# Fitting an antibody to the exposed strands of Mb1300c

How does an antibody hold a surface where aromatic rings, charged side chains and exposed backbone lie side by side? This site on Mb1300c, a protein from Mycobacterium bovis, presents all of them along its strands, with hydrophobic helical residues nearby. A binder must cover the nonpolar patches while supplying partners for the polar groups it takes away from water.

Target sequence: ADVYGAIAYSGNGSWGRSWDYPTRAAAEATAVKSCGYSDCKVLTSFTACGAVAANDRAYQGGVGPTLAAAMKDALTKLGGGYIDTWACN

Starting antibody Fv: VH: EVQLVQSGAEVKKPGSSVKVSCKASGGTSNDKASSWVRQAPGQGLEWMGGISLDIDKANYAQKFQGRVTITADESTSTAYMELSSLRSEDTAVYYCARGKSIANGILSWGQGTLVTVSS VL: NFMLTQPHSVSESPGKTVTISCTRSSGSIGDSAVYWYQQRPGSAPTTVIYRNTKRPSGVPDRFSGSIDSSSNSASLTISGLKTEDEADYYCQSGDHLQEIWVFGGGTKLTVL

The two are predicted to dock like this:
Amino acid sequence: ADVYGAIAYSGNGSWGRSWDYPTRAAAEATAVKSCGYSDCKVLTSFTACGAVAANDRAYQGGVGPTLAAAMKDALTKLGGGYIDTWACN
Amino acid sequence: EVQLVQSGAEVKKPGSSVKVSCKASGGTSNDKASSWVRQAPGQGLEWMGGISLDIDKANYAQKFQGRVTITADESTSTAYMELSSLRSEDTAVYYCARGKSIANGILSWGQGTLVTVSS
Amino acid sequence: NFMLTQPHSVSESPGKTVTISCTRSSGSIGDSAVYWYQQRPGSAPTTVIYRNTKRPSGVPDRFSGSIDSSSNSASLTISGLKTEDEADYYCQSGDHLQEIWVFGGGTKLTVL
């Protein structure tokens, strides 16, 4: 069966993650709860790996079949920056 | 904002083990990494390992693999580092630290725990 | 694994500006956030720069951090030097894939 994970962020940089959940909705809800603020939102939800890239102004999620791929996806979408957090199932 | 308070200094004999505690208080628990860094007299900072608190997964520096165990007890907000088979070169100040994730850096430092290994 | 190389020591006069470099030996300095720690004699380290450029509350704005991709390095710059800035400074970065941290060797700043 497929498993799901997610990473959520607040604008203040607080974050949460989830992995190995049976549904995407459960994975996303868990990540938001773990993030712990009312403005927390999901930046990536994934079936293998997800990552979040950051710079001085923004956070950007990415996904991939491997951690390296998820990191590259996040950095490409952000247009640079550095990897801030990640999770894999 | 997070305060980290470590257990007191210890004097140990070679071959024994030491377990240092680090209790977190204050602030929020959005920092997911608890890490341990030591500093021998007159030397620089040396990372020993850390634990990702939210997934209960520890990672260790190769130098300490097999001698160090890092754990956490979320119910007491306390992390532990146990170093076994102590040698005189393990004499150092041991710091606990907290940060956003294990691959990020440190935002909060404990006060340090001196461990002296002498016969 | 990569190394972070810092000068062993730097010195400068009060009121002047000093820059401490931190050069990464392999891979890109930009792949992971760089942190800077200050350690005064006899004290625990404190964080003066996190995530490349940011200052924790209470750290004066005369401390700044930067990244230079072309030299594969990070820098800590302290302007308006004060005698209380005399300390050891360490850079730190990490490798997300290997899940390890790497500290620079440290730089002793002397304020003459």
């Amino acid at each position: 069966a497929d498993v799901y994970g997610a990473i959520a962020y607040s604008g203040n940089g607080s974050w949460g993650r989830s992995w190995d959940y049976p549904t995407r909705a459960a994975a996303e809800a868990t990540a938001v709860k773990s993030c712990g603020y009312s403005d927390c939102k999901v930046l990536t939800s994934f079936t293998a790996c997800g990552a979040v890239a950051a710079n001085d102004r923004a956070y950007q999620g990415g996904v991939g079949p491997t951690l390296a791929a998820a990191m590259k996806d996040a950095l490409t979408k952000l247009g640079g920056g550095y990897i801030d957090t990640w999770a894999c199932n | 904002e997070v305060q980290l308070v470590q257990s007191g200094a210890e004097v140990k004999k070679p071959g024994s083990s030491v377990k240092v505690s680090c209790k977190a208080s204050g602030g929020t628990s959005n920092d997911k990494a608890s890490s341990w860094v030591r500093q021998a007299p007159g030397q620089g900072l040396e990372w020993m390992g850390g634990i990702s608190l939210d997934i209960d997964k520890a990672n260790y520096a190769q130098k300490f693999q097999g001698r160090v165990t890092i754990t956490a007890d979320e119910s007491t907000s306390t992390a532990y580092m146990e170093l076994s088979s102590l040698r005189s070169e393990d004499t150092a100040v041991y710091y606990c630290a907290r940060g956003k994730s294990i691959a990020n850096g440190i935002l909060s430092w404990g006060q340090g725990t001196l461990v002296t290994v002498s016969s | 694994n990569f190394m972070l190389t810092q000068p062993h020591s730097v010195s400068e006069s009060p009121g002047k500006t000093v820059t401490i470099s931190c050069t990464r030996s392999s891979g890109s300095i930009g792949d992971s956030a760089v942190y800077w720690y200050q350690q005064r004699p006899g004290s625990a380290p404190t964080t003066v720069i996190y995530r490349n450029t940011k200052r924790p509350s209470g750290v004066p704005d005369r401390f700044s951090g930067s990244i230079d991709s072309s030299s594969n390095s990070a820098s800590l710059t302290i302007s308006g030097l004060k005698t209380e800035d005399e300390a050891d400074y360490y850079c730190q970065s990490g490798d997300h894939l290997q899940e390890i941290w790497v500290f620079g060797g440290g730089t002793k700043l002397t304020v003459l």

All structures and binding outcomes here are computed predictions, with no experimental measurement behind them. H: and L: mark the antibody's heavy and light chains, and unprefixed residues belong to the target. Numbering is sequential along each chain. Each candidate is made from, and compared with, the parent, the best design so far.

## The light chain and the W86 surface

Candidate 1 is L:A33I/L:E99L. In the parent, L:A33 of CDR-L1 rests against Y82, and L:E99 of CDR-L3 against W86. Where is this variant predicted to land relative to the parent?

Result: Below it. Both replacements keep their aromatic partners, but H:K100 loses Y9, L:L97 loses M71, and H:S101 loses its hydrogen bond to the D84 backbone. The branched side chains may shift the fit, though neither can be blamed alone.

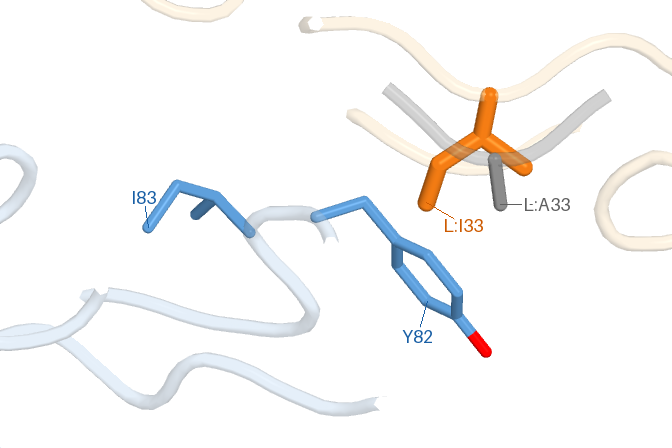
L:A33I beside Y82 and I83, with the old side chain gray, the new one orange and target residues blue. In every panel, a dashed line is a polar contact in that particular model; a bond that most other predictions lack is treated as absent in the text.

Candidate 2 is L:H96Y, replacing a CDR-L3 histidine that contacts M71 and I83. Is its predicted binding better than, worse than or the same as the parent's?

Result: Worse. Tyrosine keeps those partners, reaches W86 and hydrogen-bonds to the I83 backbone. Other residues also gain contact with W86, while H:I55 leaves R17, L:A33 leaves Y82 and L:L97 leaves M71. Accommodating the larger ring may cost more than it returns.

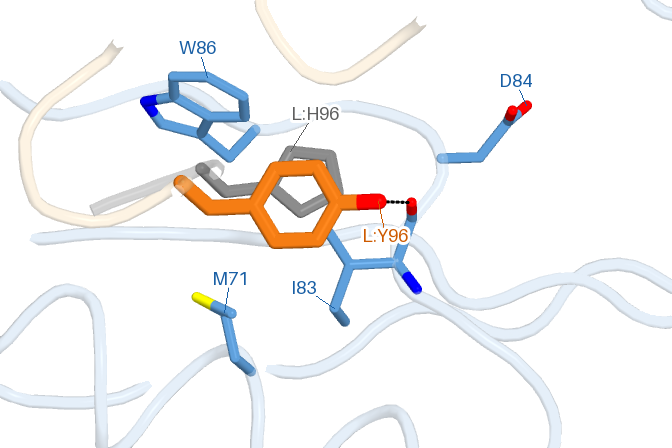
L:H96Y among M71, I83, D84 and W86.

Candidate 3 is H:D54Q/H:I55R/L:H96W/L:L97W. In CDR-H2, H:D54 forms a salt bridge with R17, and H:I55 touches R17 and W19. In CDR-L3, L:H96 meets M71 and I83, while L:L97 covers L67, A68 and M71. If we make these mutations, do we lose predicted affinity?

Result: Yes, it falls sharply. No reliable bound arrangement emerges, so there are no new contacts to interpret. Removing an acid and adding a positive charge beside R17 is plausibly unfavorable, and the tryptophans may crowd CDR-L3.

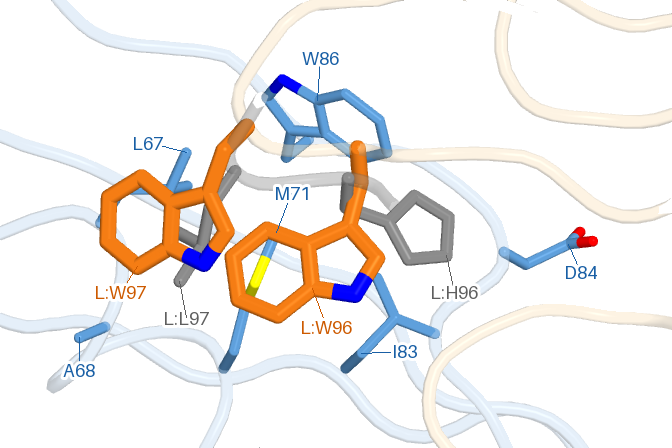
L:H96W/L:L97W with L67, A68, M71, I83, D84 and W86.

Candidate 4 is H:S52T/L:L97M. H:S52 in CDR-H2 only grazes R17, whereas L:L97 lies on the helical patch of L67, A68 and M71. Where does the prediction place this variant?

Result: On par, so the starting design remains the parent. Threonine still grazes R17, and methionine retains only A68. Gains elsewhere, including H:I102 and H:A103 against W86, may offset the lost packing.

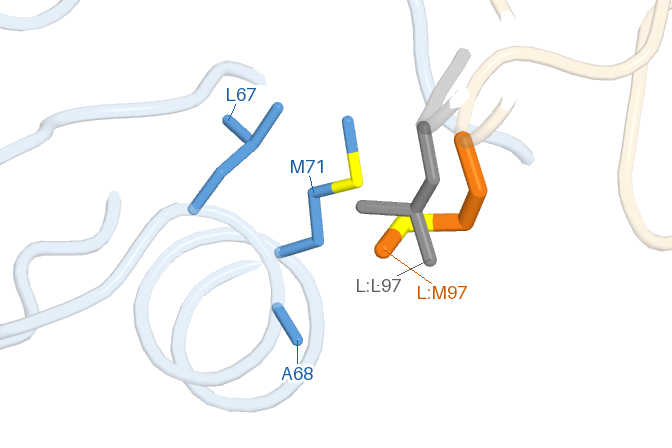
L:L97M facing L67, A68 and M71.

## The W15 and D84 strands and their flanks

Candidate 5 is H:S101G. This CDR-H3 serine lies against W15 and hydrogen-bonds to the D84 backbone. Is the variant's computed binding better, worse or the same?

Result: Far better, and it becomes the parent. Glycine hardly reaches W15, but neighboring H:K100 gains packing against T85, and L:H96 gains a hydrogen bond to W86. Glycine frees space and allows unusual backbone angles, so it may let the loop settle more comfortably, outweighing the serine's own contacts.

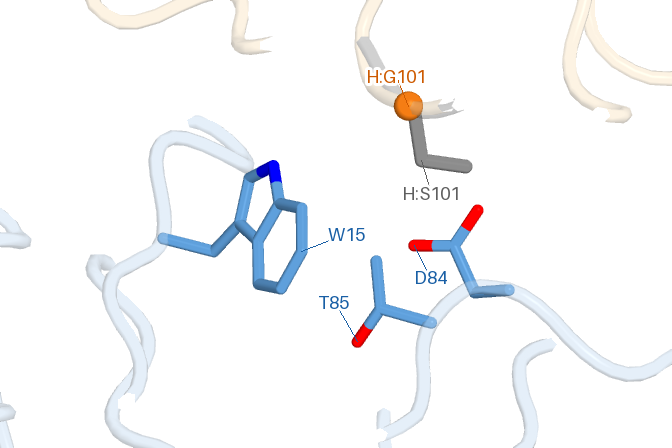
H:S101G near W15, D84 and T85.

Candidate 6 is H:S52A/L:E99D. It removes a hydroxyl from the serine at the edge of R17 and shortens the acid resting on W86. Do we lose modelled affinity?

Result: Yes, a great deal. Alanine still skims R17 and aspartate still meets W86. Although L:K54 gains a salt bridge with D56, L:H96 trades its side-chain hydrogen bond to W86 for one from its backbone, and some packing on Y59 and M71 disappears. These shifts do not clearly explain so large a drop.

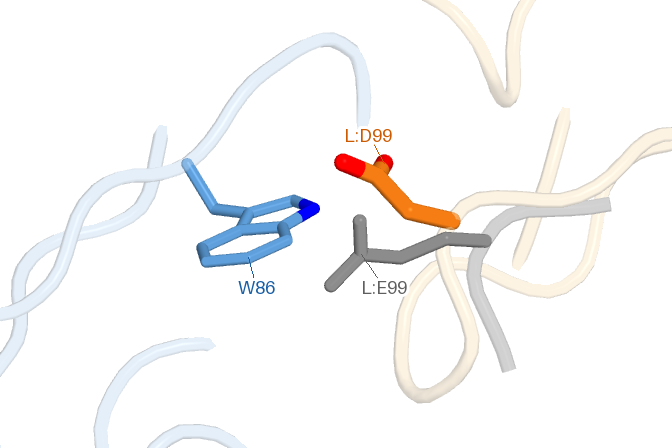
L:E99D next to W86.

Candidate 7 is H:N30Y/L:R51W. H:N30 in CDR-H1 hydrogen-bonds to S14 and the backbones of W15, S34 and C35. L:R51 in CDR-L2 hydrogen-bonds to Y59 and Y82 and leans on Y59. Where is this variant expected to land?

Result: Below the parent. Tyrosine contacts G13 and S14 and bonds to W15 through its own backbone, while tryptophan makes only glancing contacts. H:S29 takes over bonds to S14 and C35, but the rings probably fail to replace the polar network fully.

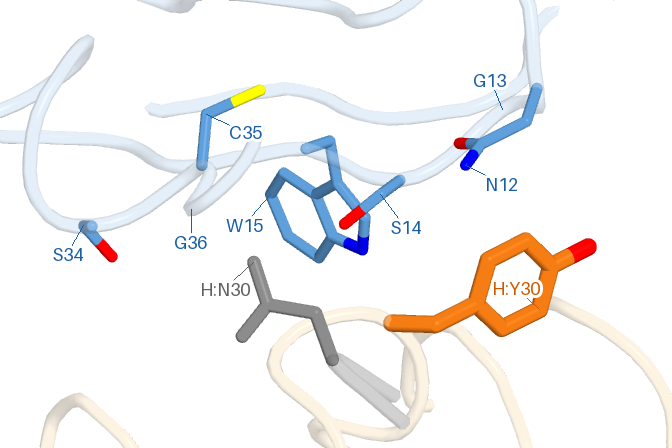
H:N30Y with N12, G13, S14, W15, S34, C35 and G36.

Candidate 8 is L:G30Y/L:S32L/L:K54H/L:L97Y. In CDR-L1, L:G30 brushes G81 and Y82, and L:S32 brushes Y82. L:K54 in CDR-L2 scarcely reaches D56, while L:L97 sits on L67 and M71. Is predicted binding better, worse or the same?

Result: Far worse. L:Y30 gains packing against G81, L:L32 and L:H54 stay marginal, and L:Y97 keeps only L67. H:K100 rearranges, gaining a bond to S14 but losing Y9 packing and its bonds to G13 and W15. The added light-chain bulk may disturb the heavy chain's seating.

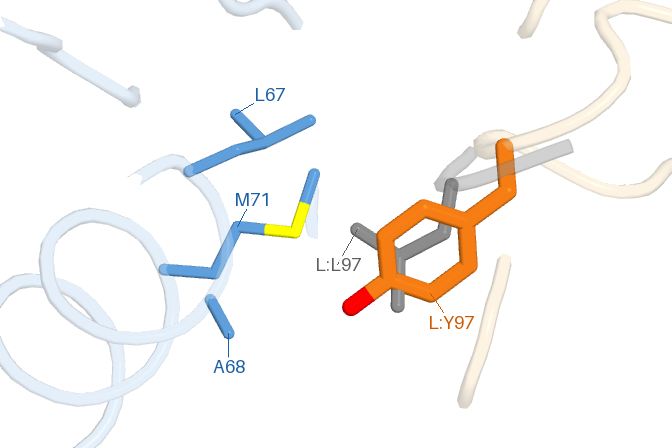
L:L97Y beside L67, A68 and M71.

Candidate 9 is L:R51N, which puts a short, neutral amide in place of the arginine bonded to Y59 and Y82. If we make it, do we lose computed affinity?

Result: No, it is roughly kept, and the parent stays. Asparagine rests on Y82 without those bonds, while L:T53 bonds to D56, H:T28 bonds to Y37 and H:I55 regains R17. These gains may compensate, and a positive charge appears dispensable here.

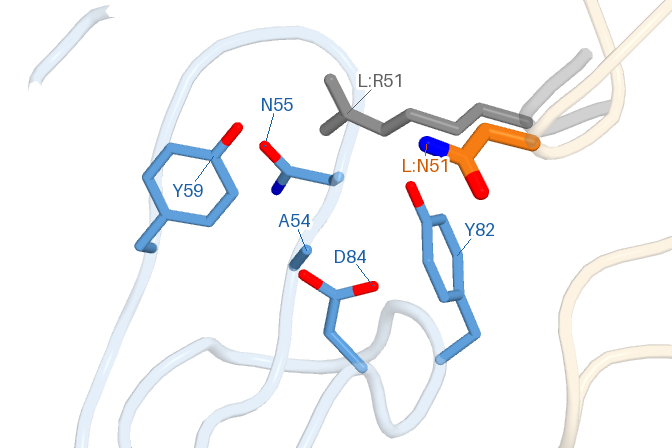
L:R51N among A54, N55, Y59, Y82 and D84.

Candidate 10 is H:K100R/L:H96L. H:K100 forms a salt bridge with D84, bonds to G13 and W15, and lies against Y9, W15, D84 and T85. L:H96 touches I83 and W86 and hydrogen-bonds to both. Where does the variant land in the prediction?

Result: Below the parent. Arginine preserves the polar interactions but loses the packing, while leucine preserves the packing but loses the hydrogen bonds. H:N104 and L:D31 also lose bonds to the target backbone. Each original residue seems to do both jobs, though the mutations' costs cannot be separated.

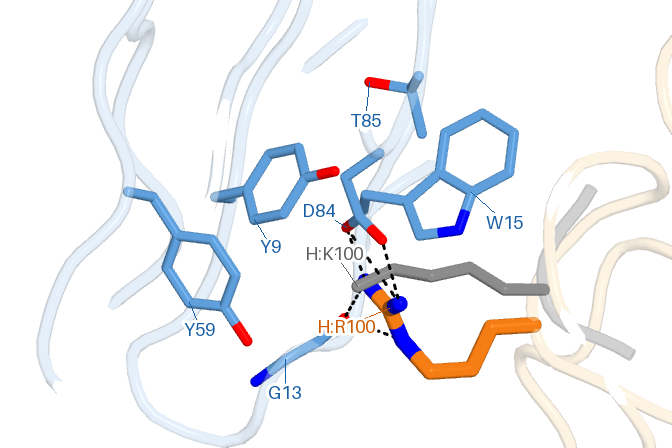
H:K100R surrounded by Y9, G13, W15, Y59, D84 and T85.

## The R17 patch and the I83 backbone

Candidate 11 is H:I55M/L:D31V. In this parent H:I55 touches W19, and L:D31 in CDR-L1 makes a backbone-to-backbone hydrogen bond with I83. Is modelled binding better, worse or the same?

Result: Better, and both mutations enter the parent. Methionine reaches R17 as well as W19, and valine keeps the I83 bond. Either the added packing or the removal of a charge near hydrophobic I83 could account for the gain.

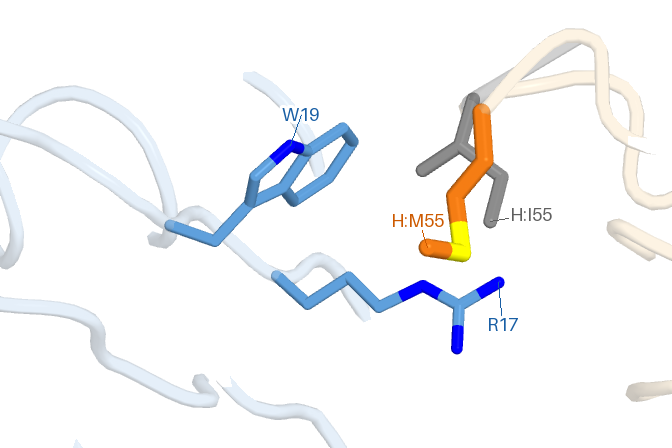
H:I55M alongside R17 and W19.

Candidate 12 is H:S52A/L:V31I/L:Q98L/L:E99D. H:S52 grazes R17, L:V31 bonds to the I83 backbone, L:Q98 in CDR-L3 has no lasting target contact, and L:E99 touches W86. Should we expect to lose affinity?

Result: Yes, predicted affinity falls slightly. Isoleucine keeps the backbone bond and adds M71 and L75, while contacts at the other mutated positions are unchanged. H:K100, however, loses its packing against Y9 and W15 and its bond to G13, which may outweigh these gains and new bonds from CDR-H1.

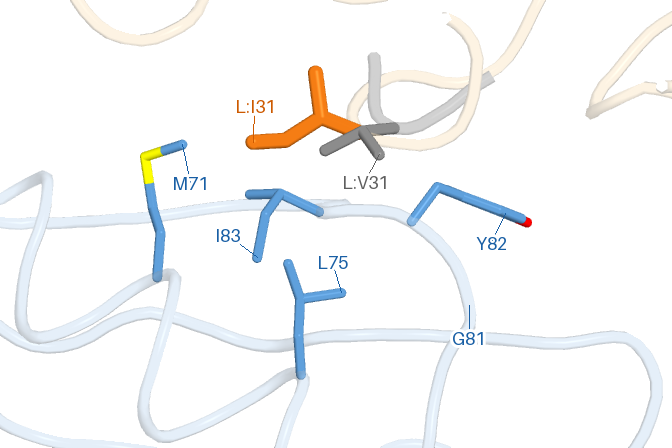
L:V31I with M71, L75, G81, Y82 and I83.

Candidate 13 is H:M55I, restoring isoleucine where methionine covers R17 and W19, with L:V31 still present. Is predicted binding better, worse or the same?

Result: About the same, and methionine stays in the parent. Isoleucine now reaches both residues too, though L:H96 loses M71. Since this reversal matters so little, L:D31V is the likelier source of candidate 11's gain.

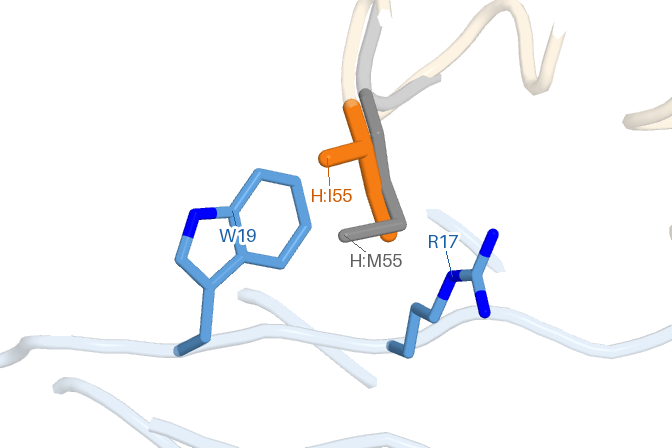
H:M55I beside R17 and W19.

## CDR-L3 and the rim of the interface

Candidate 14 is L:E99M, exchanging the acid against W86 for a flexible, nonpolar side chain. Does this cost predicted affinity?

Result: No, it holds about level, and the parent is retained. Methionine also rests on W86. L:L97 loses A68 and M71, while H:K32 gains bonds to S34. Contact with this tryptophan apparently does not require a negative charge.

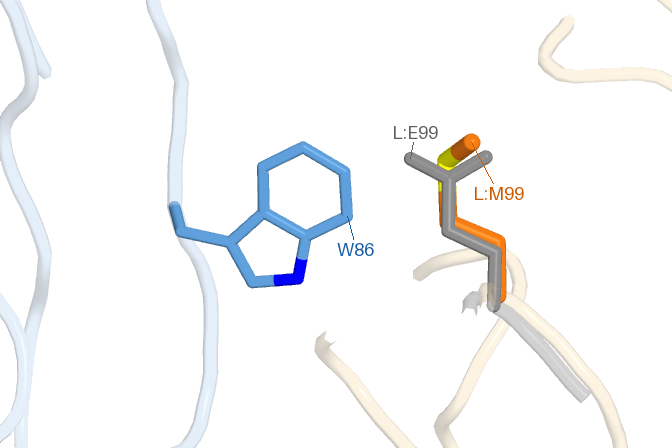
L:E99M next to W86.

Candidate 15 is H:D56N/L:E99D. H:D56 in CDR-H2 has no persistent target partner, and L:E99 lies against W86. If we make both mutations, do we lose computed affinity?

Result: No, it is about unchanged, and the parent stays. Asparagine finds no steady partner, aspartate only skims W86, and L:H96 loses its bond to W86. L:E99D is thus tolerable here. That casts suspicion on H:S52A in candidates 6 and 12, although neither isolates it.

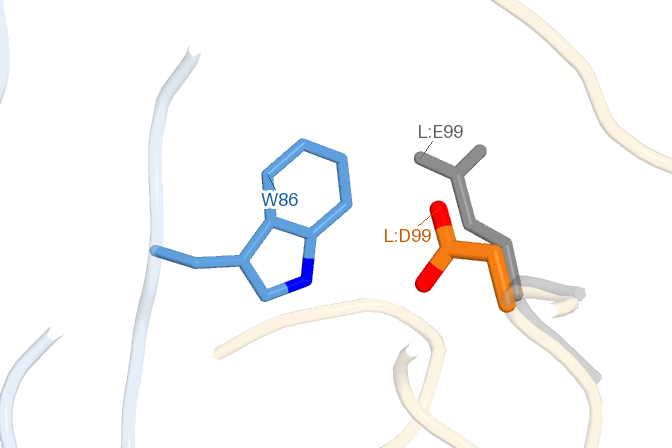
L:E99D shown with W86.

Candidate 16 is L:S28D/L:Q98L/L:E99D/L:W101S. L:E99 contacts W86, whereas L:S28 in CDR-L1 and L:Q98 and L:W101 in CDR-L3 make no sustained contact with the target. Where is this variant predicted to land?

Result: Slightly above the parent, so all its mutations are kept. L:D99 rests on W86, and the others still lack steady partners. H:S29 gains a bond to S14, while H:K100 loses its bond to G13. The contacts do not explain the gain, which may reflect loop shape or overall charge.

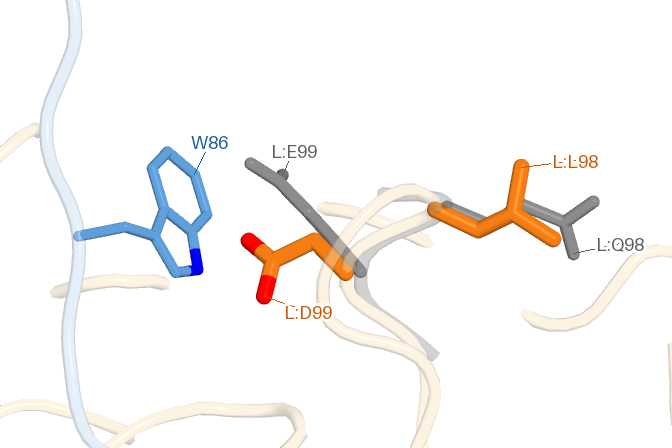
L:Q98L/L:E99D shown with W86.

## What the site asks of a binder

Candidate 16 is the best design overall, with predicted binding far better than the start and a confidently modelled interface. It carries H:I55M/H:S101G and L:S28D/L:D31V/L:Q98L/L:E99D/L:W101S.

Final sequence: VH: EVQLVQSGAEVKKPGSSVKVSCKASGGTSNDKASSWVRQAPGQGLEWMGGISLDMDKANYAQKFQGRVTITADESTSTAYMELSSLRSEDTAVYYCARGKGIANGILSWGQGTLVTVSS VL: NFMLTQPHSVSESPGKTVTISCTRSSGDIGVSAVYWYQQRPGSAPTTVIYRNTKRPSGVPDRFSGSIDSSSNSASLTISGLKTEDEADYYCQSGDHLLDISVFGGGTKLTVL

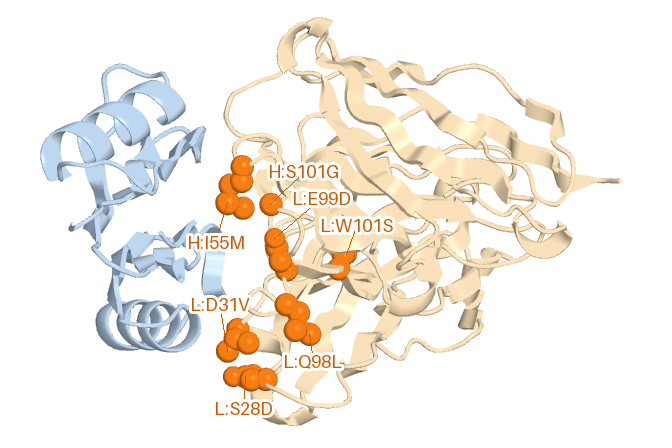
The whole final complex, with the target pale blue, the binder pale orange and side chains that differ from the start as orange spheres.

The predictions favor central side chains that combine packing with polar bonding. H:K100 lies against W15 and T85 while pairing with D84, and L:H96 covers M71, I83 and W86 while bonding to the I83 backbone. H:G101 gives the clearest individual gain, probably through space or backbone freedom. H:N104 and L:V31 bond to the backbone of the same target strand, with valine apparently preferred over aspartate at the latter position.

Around this center, the favored design keeps small polar H:S29 and H:N30 near S14, H:K32 against W15, acidic H:D54 opposite R17, and modest nonpolar residues at L:A33 and L:L97 facing Y82 and the helical patch. Some positions allow a choice: H:M55 can be isoleucine, L:R51 can be asparagine, and light-chain position 99 accepts glutamate, aspartate or methionine in suitable backgrounds.

The predictions discourage larger aromatic residues at light-chain position 96. On the weaker evidence of combined mutations, they also discourage aromatics replacing L:L97, H:N30 or L:R51, positive charge beside R17, alanine replacing H:S52, and changes that loosen the packing of H:K100.